The binder covered a largely helical surface of the flagellar protein FlaF from Aquisalinus, where a band of hydrophobic side chains ran among polar and acidic ones. The starting design was a 63-residue minibinder that laid two helices across this band. All structures and effects on binding described here were computed, and none was tested by experiment.

Target sequence: MYNSGLAAKAYATSNRETASGKQIELKVFSSITARIAAADTDTVGGFAELAEAMHENVRLWNIIAVDVVDSDNQLSQDLRGMLLQLADFTSRHTMKVLRGEASRDVLVDINKAMIGGLSGIVPDAEEAA

Starting binder sequence: ETEYEPLIELLRDMIRMLADKRRAAGARGERMSEAEEKFLEALRELLEPVERYDRAERRRQRQ

In silico complex, binder last:
Amino acid sequence: MYNSGLAAKAYATSNRETASGKQIELKVFSSITARIAAADTDTVGGFAELAEAMHENVRLWNIIAVDVVDSDNQLSQDLRGMLLQLADFTSRHTMKVLRGEASRDVLVDINKAMIGGLSGIVPDAEEAA
Amino acid sequence: ETEYEPLIELLRDMIRMLADKRRAAGARGERMSEAEEKFLEALRELLEPVERYDRAERRRQRQ
Repeated sequence: MYNSGLAAKAYATSNRETASGKQIELKVFSSITARIAAADTDTVGGFAELAEAMHENVRLWNIIAVDVVDSDNQLSQDLRGMLLQLADFTSRHTMKVLRGEASRDVLVDINKAMIGGLSGIVPDAEEAA
Repeated sequence: ETEYEPLIELLRDMIRMLADKRRAAGARGERMSEAEEKFLEALRELLEPVERYDRAERRRQRQ
């Protein structure tokens, strides 16, 4: 996936340190979730889009689980194990969805819950320009 | 024996852990962080549809 520099320029006054890892991960998470929910599997292109988004979702779950581990409190350690189990479920369920054996809906629901929870855990770095 | 059973148990464990934390903080006259409150609520909301998926899958397996 590539980024257009023009979109980043629209936030010229906030161009500094917009690379907060947690904030970027939430936006990617939301985009992937929307792509999973919206893909039109009645078309070949839509199925390919779903497969790509679901594979990216699995990779993102793995990144999120590792990133939470870097926290140094006990709750984060327990959450790491639980997030790894969610990532494992996501990977296994993805294969079922791609084979036409299960609905994508649980993956969308899991992601929405995590976006809500992660937005509360990750500090908001928004700034007035 | 569905793929959702271990997910349900995982969600219940996460909810219990956060609910216990909230209760312990309240006993000290403190509050759990707003972020953790939102996460707890999100997990509770997720449990309902997952339980529904589990029941639907069990019904399909009995057919």

Below, residues numbered up to 63 belong to the binder and all higher numbers to the target. Each variant was built on the running best, initially the starting design, and compared with it.

## Variant 1: Tyr4 and Phe39

This variant had lysine in place of Tyr4 and tyrosine in place of Phe39. Tyr4, in helix 1, had rested on target Val106, and Phe39, in helix 2, on Leu79 and Met114. Given these edits, predicted binding dropped sharply, and neither was kept.

Lys4 still reached Val106, while Tyr39 lay against Met114 and Gly117. A hydroxyl may have been unwelcome in that nonpolar patch, or the ring at position 4 may have been missed; the two effects could not be separated.

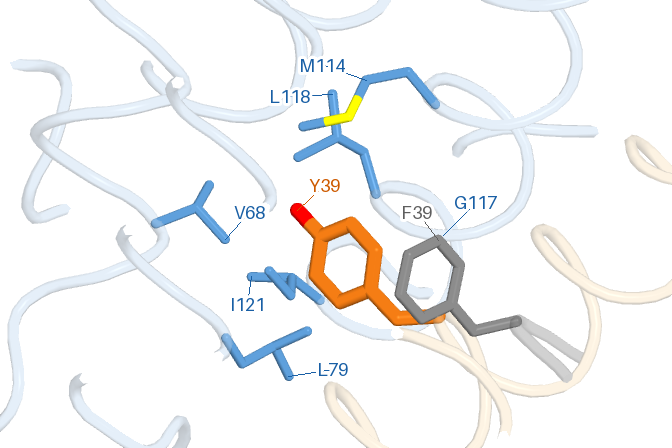
Tyrosine (orange) in place of Phe39 (gray), with target residues including Leu79, Met114 and Gly117 in blue. Here and below, any dashes link polar atoms that lie close in one sampled model; the text counts only contacts that most of the models share.

## Variant 2: Glu34

The edit was arginine in place of Glu34, a helix 2 residue with no consistent target contact. With it, the binder appeared in the model to bind more tightly, and Arg34 was carried forward.

Arg34 only grazed target Gly120, and binder Leu7 gained contact with Ile110. These contacts explained little, although exchanging a negative charge for a positive one may have suited the target's acidic C-terminal tail.

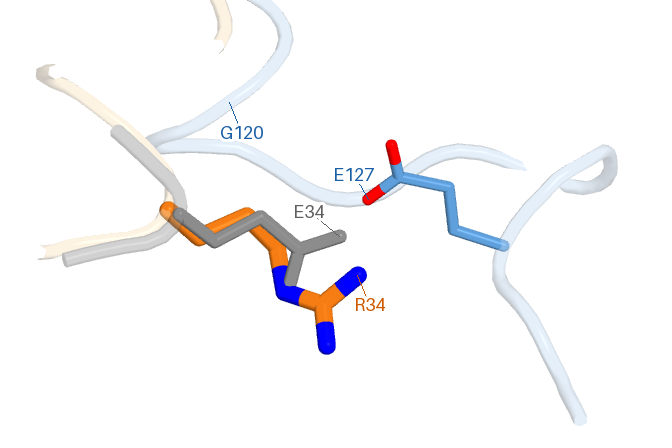
Arginine in place of Glu34, with target Gly120 and Glu127 and the old binder overlaid on the new pose.

## Variant 3: Leu7

This variant had glycine in place of Leu7, which had sat in helix 1 against target Phe89 and Ile110. The glycine form was predicted to perform far worse than the running best and was discarded.

The binder could not be placed reliably on the target. Glycine probably removed a hydrophobic anchor, and its flexibility may also have weakened the helix.

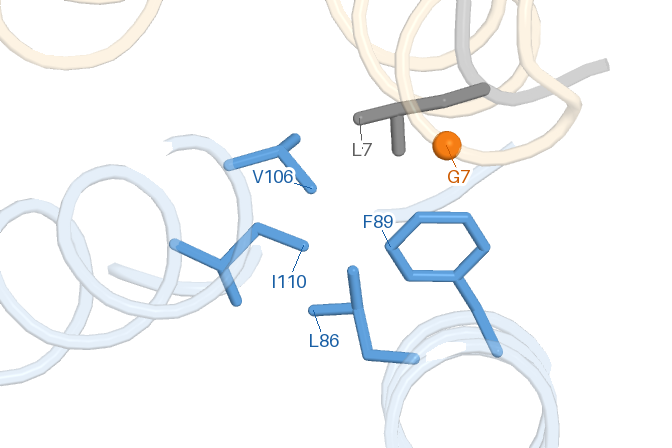
Glycine in place of Leu7, with target Leu86, Phe89, Val106 and Ile110.

## Variant 4: Leu7

Isoleucine in place of Leu7 altered the same contact with target Phe89 and Ile110. Were the binder to take on this edit, the expected result would be a loss of binding, so leucine stayed.

Ile7 touched both residues and Val106 too. Elsewhere, binder Glu3 and Lys21 gained hydrogen bonds, while Tyr53 lost its contact with Val106. The contacts did not explain the decline, but isoleucine branches closer to the backbone and may have fitted this helical site less comfortably.

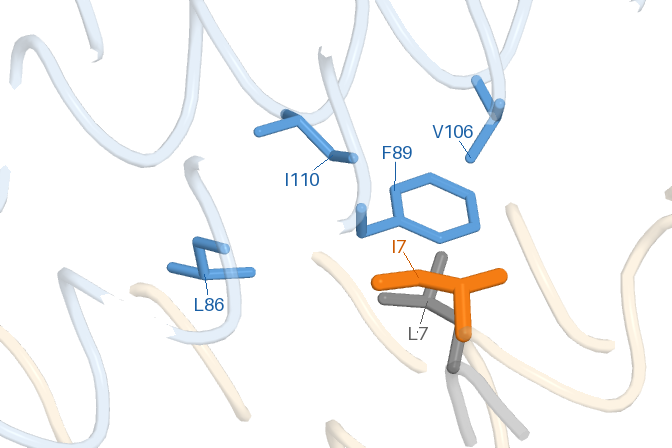
Isoleucine in place of Leu7, with target Phe89, Val106 and Ile110.

## Variant 5: Tyr53

The edit was lysine in place of Tyr53, whose side chain in helix 2 had covered target Asp105, Val106 and Asp109 and hydrogen-bonded to Asp109. Grafting it onto the running best improved the modelled grip, and Lys53 was carried forward.

Lys53 lay along Asp105 and formed a salt bridge with Asp109, suggesting that a positive charge suited this acidic pair better than a neutral ring. Binder Glu3 also gained hydrogen bonds to Ser103, although Leu10, Phe39 and Ala42 lost some packing.

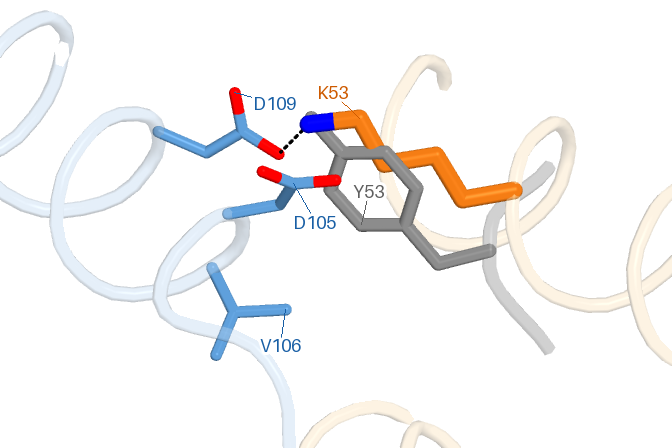
Lysine in place of Tyr53, with target Asp105, Val106 and Asp109.

## Variant 6: Tyr4 and Lys53

This variant combined phenylalanine in place of Tyr4, which had touched target Val106, with methionine in place of Lys53, the salt-bridge partner of Asp109. Computed affinity following these edits decreased greatly, and both were dropped.

Phe4 made no lasting contact, and Met53 rested on Asp105 and Val106 without pairing charges. Losing the salt bridge was a plausible cause, though removing the tyrosine hydroxyl may have contributed.

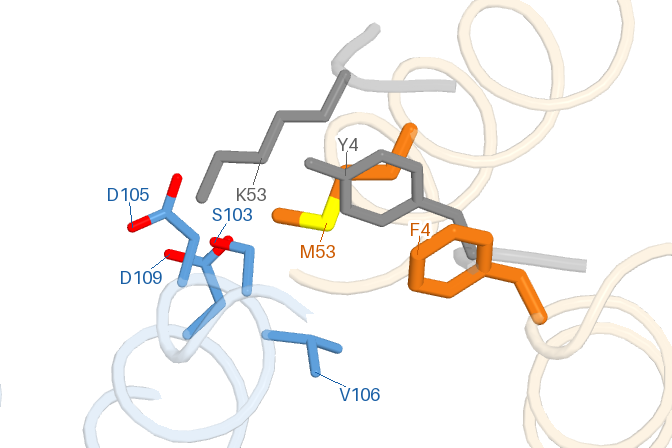
Methionine in place of Lys53 and phenylalanine in place of Tyr4, with target Asp105, Val106 and Asp109.

## Variant 7: Leu10 and Glu36

The edits were tyrosine in place of Leu10 and proline in place of Glu36. Leu10, in helix 1, had touched target Gln85; Glu36, in helix 2, had hydrogen-bonded to Ser76 near the like-charged Asp78. Predicted binding, given this pair, fell steeply, and the running best stood.

Tyr10 still met Gln85, whereas Pro36 had no stable partner. Proline lacks the backbone amide hydrogen that a helix uses, so it may have distorted helix 2, but the bulkier tyrosine could also have been responsible.

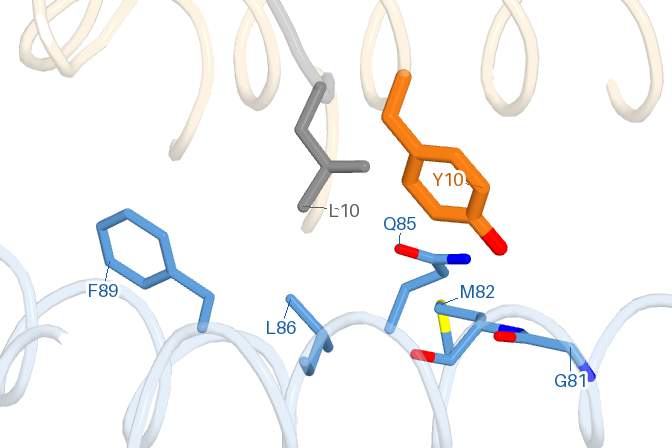
Tyrosine in place of Leu10, with target Met82, Gln85 and Phe89.

## Variant 8: Glu3

This variant had leucine in place of Glu3, a loop residue that had lain against target Ala102 and hydrogen-bonded to the backbone and side chain of Ser103. With this edit, the binder was predicted to bind much less tightly, and Glu3 was retained.

Leu3 touched Lys96 and Ala102, the binder shifted, and its Lys21 lost a salt bridge with Asp78. The glutamate's hydrogen bonds, which a leucine side chain cannot make, probably helped hold the binder in register.

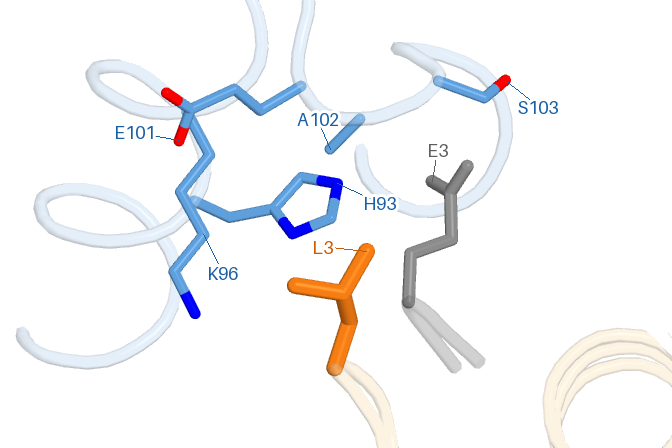
Leucine in place of Glu3, with target Lys96, Ala102 and Ser103.

## Variant 9: Met14

The edit was glutamine in place of Met14, which had reached from helix 1 to target Met82, Gln85 and Leu86. In the model, the glutamine form performed worse than the running best, and it was set aside.

Gln14 kept only Met82, and binder Met17 and Leu18 both lost contact with that residue. The flexible polar side chain apparently gave up local packing without earning a hydrogen bond, and gains elsewhere did not compensate.

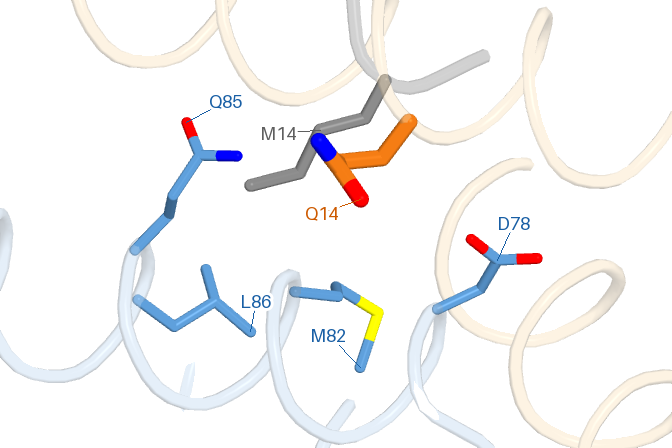
Glutamine in place of Met14, with target Met82, Gln85 and Leu86.

## Variant 10: Glu3

Phenylalanine in place of Glu3 changed the loop residue that had engaged target Ala102 and Ser103. Were the binder to adopt it, the predicted result would be a large loss of binding, and it was not kept.

Phe3 touched only Ala102. As with leucine, a hydrophobic side chain seemed a poor substitute for hydrogen bonding to Ser103.

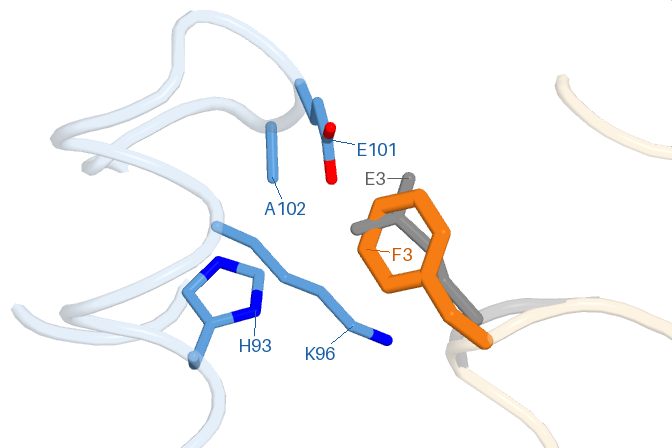
Phenylalanine in place of Glu3, with target His93, Lys96 and Ala102 and the old binder overlaid on the new pose.

## Variant 11: Leu18

This variant had arginine in place of Leu18, a helix 1 residue that had leaned on target Met82. Grafting the edit onto the running best greatly loosened its predicted grip, so leucine remained.

Arg18 still touched Met82, but binder Met17 no longer did. The small change in contacts suggested another cost, perhaps that of partly burying a charge beside Leu79 and Met82.

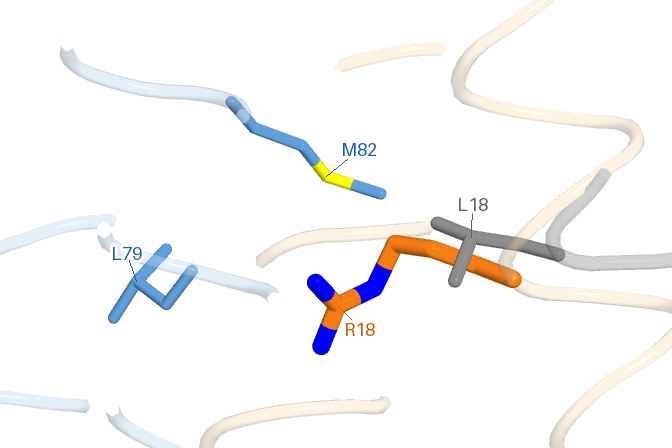
Arginine in place of Leu18, with target Leu79 and Met82.

## Variant 12: Met17 and Leu46

The edits were leucine in place of Met17, which had touched target Asp78 and Met82 from helix 1, and asparagine in place of Leu46, which had nestled against Asp109, Ile110 and Ala113 from helix 2. Modelled affinity, with the running best as reference, decreased sharply, and both were rejected.

Leu17 kept only Asp78, Asn46 kept only Ala113, and the binder shifted. Polar asparagine probably filled the leucine's site poorly, although neither edit was tested alone.

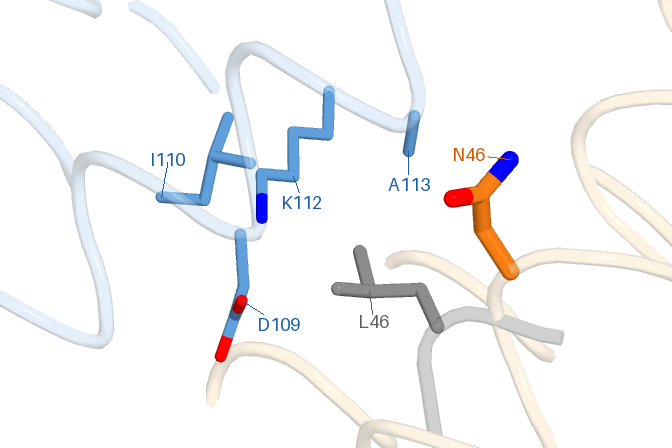
Asparagine in place of Leu46, with target Asp109, Ile110 and Ala113.

## Variant 13: Leu10 and Met14

This variant had isoleucine in place of Leu10 and histidine in place of Met14. Both old residues had touched target Gln85, and Met14 had also met Met82 and Leu86. Given these edits, predicted binding rose, and both were carried forward.

Ile10 stayed against Gln85, while His14 rested on Met82 and hydrogen-bonded to Gln85. Binder Pro6 gained contact with Phe89, and Glu3 gained His93 but lost its bond to the Ser103 side chain. Histidine may have helped by combining packing with a hydrogen bond that glutamine had not made, but the credit could not be divided between the edits.

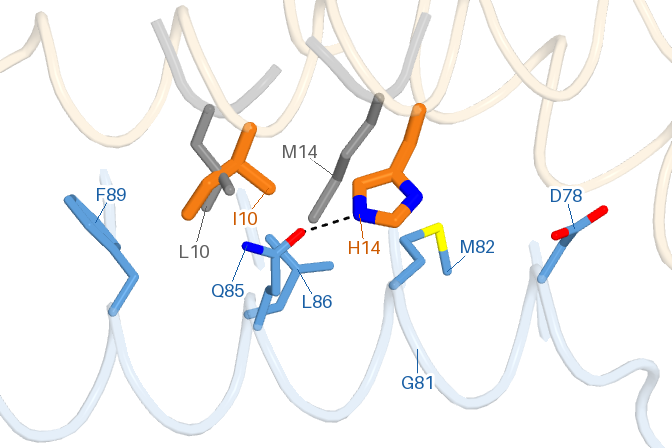
Histidine in place of Met14 and isoleucine in place of Leu10, with target Met82, Gln85 and Leu86.

## Variant 14: Ala35 and Lys38

Helix 2 received isoleucine in place of Ala35, which had brushed target Leu79 and Ile121, and arginine in place of Lys38, which had lain over Gly120. With these edits, the binder appeared in the model to bind about as tightly, and neither was adopted.

Ile35 settled against Ile121, and Arg38 kept Gly120 while adding a hydrogen bond to the Gly116 backbone. Such contacts may have been too exposed to water to add much.

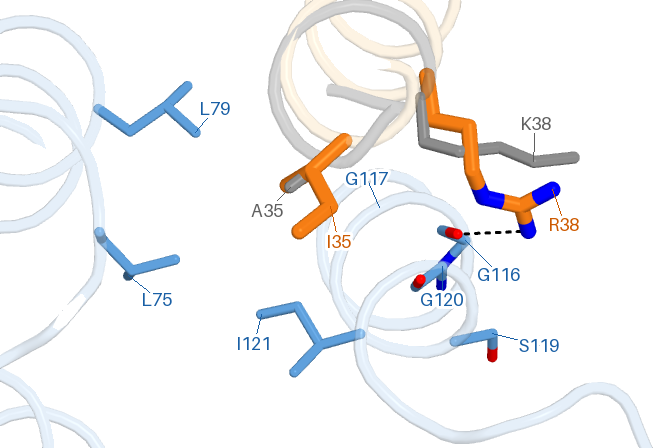
Arginine in place of Lys38 and isoleucine in place of Ala35, with target Gly116, Gly120 and Ile121.

## Variant 15: Leu7 and Glu36

The edits were phenylalanine in place of Leu7, the partner of target Phe89 and Ile110, and methionine in place of Glu36, which had bonded to Ser76 and touched Leu79 near Asp78. This form was computed to perform far worse than the running best and was discarded.

No dependable binding arrangement emerged. The ring may have been too large for position 7, or losing the Ser76 hydrogen bond may have outweighed any relief of charge repulsion.

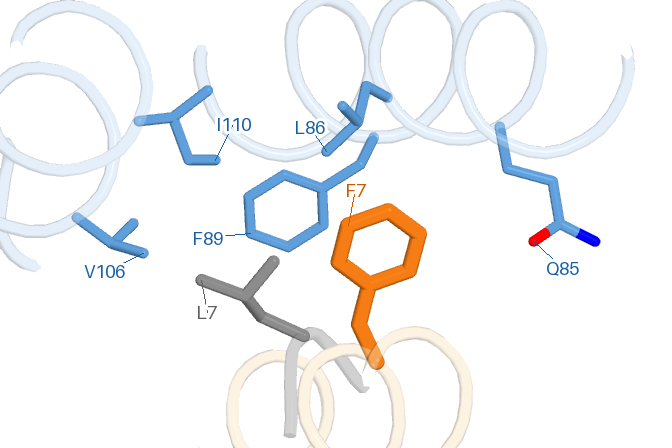
Phenylalanine in place of Leu7, with target Leu86, Phe89 and Ile110.

## Variant 16: Leu43

This variant had glycine in place of Leu43, which had touched target Met82 from helix 2. Were the binder to take on the edit, essentially no change in binding would be expected; the running best kept leucine.

Gly43 scarcely reached Met82, and binder His14 gained contact with Gly81. The leucine seemed dispensable, possibly because His14 and Phe39 also covered Met82.

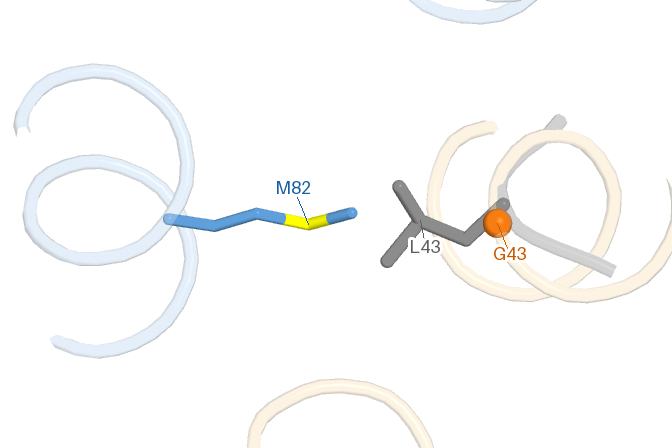
Glycine in place of Leu43, with target Met82.

## Variant 17: Met17

The edit was isoleucine in place of Met17, which by then only skimmed target Asp78. Grafting it onto the running best left the modelled grip about the same, and it was not retained.

Ile17 sat against Asp78, but a hydrocarbon side chain presumably had little to gain from a charged neighbour.

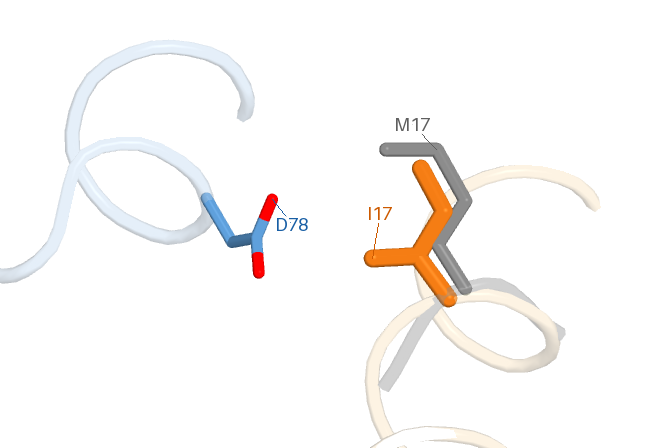
Isoleucine in place of Met17, with target Asp78.

## The resulting design

The overall best design was variant 13, carrying Ile10, His14, Arg34 and Lys53. It was predicted to bind far better than the starting design, and its interface was modelled with confidence.

Final binder sequence: ETEYEPLIEILRDHIRMLADKRRAAGARGERMSRAEEKFLEALRELLEPVERKDRAERRRQRQ

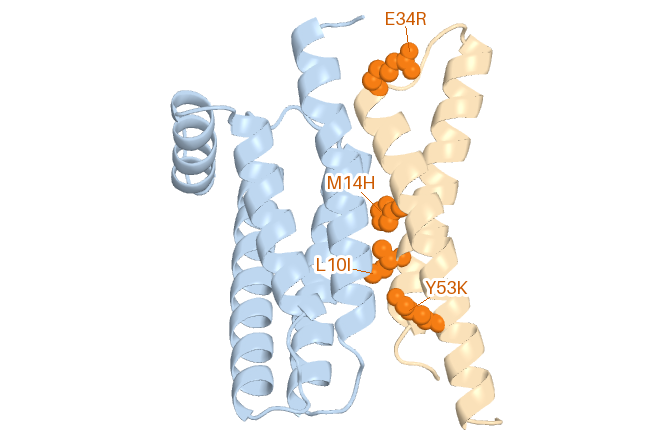
The whole final complex, with the target pale blue, the binder pale orange and the side chains that differ from the start as orange spheres.

The predictions favored a hydrophobic centre: Leu7 against target Phe89 and Ile110, Leu18 near Leu79 and Met82, Phe39 in the patch around Met114, and Leu46 against Ile110 and Ala113. Position 7 preferred leucine even to its isomer, whereas the evidence for positions 39 and 46, and for Tyr4 on Val106, came only from paired edits.

Around that centre, they favored polar side chains with matching partners: Glu3 bonded to Ser103, Lys53 paired with Asp109, and His14, introduced together with Ile10, bonded to Gln85. Arginine was preferred to glutamate at position 34, while positions 17, 35, 38 and 43 tolerated some change without gain. The predictions argued against hydrophobic residues at position 3, glutamine at 14, arginine at 18 and, less certainly, a polar residue at 46 or proline or methionine at 36.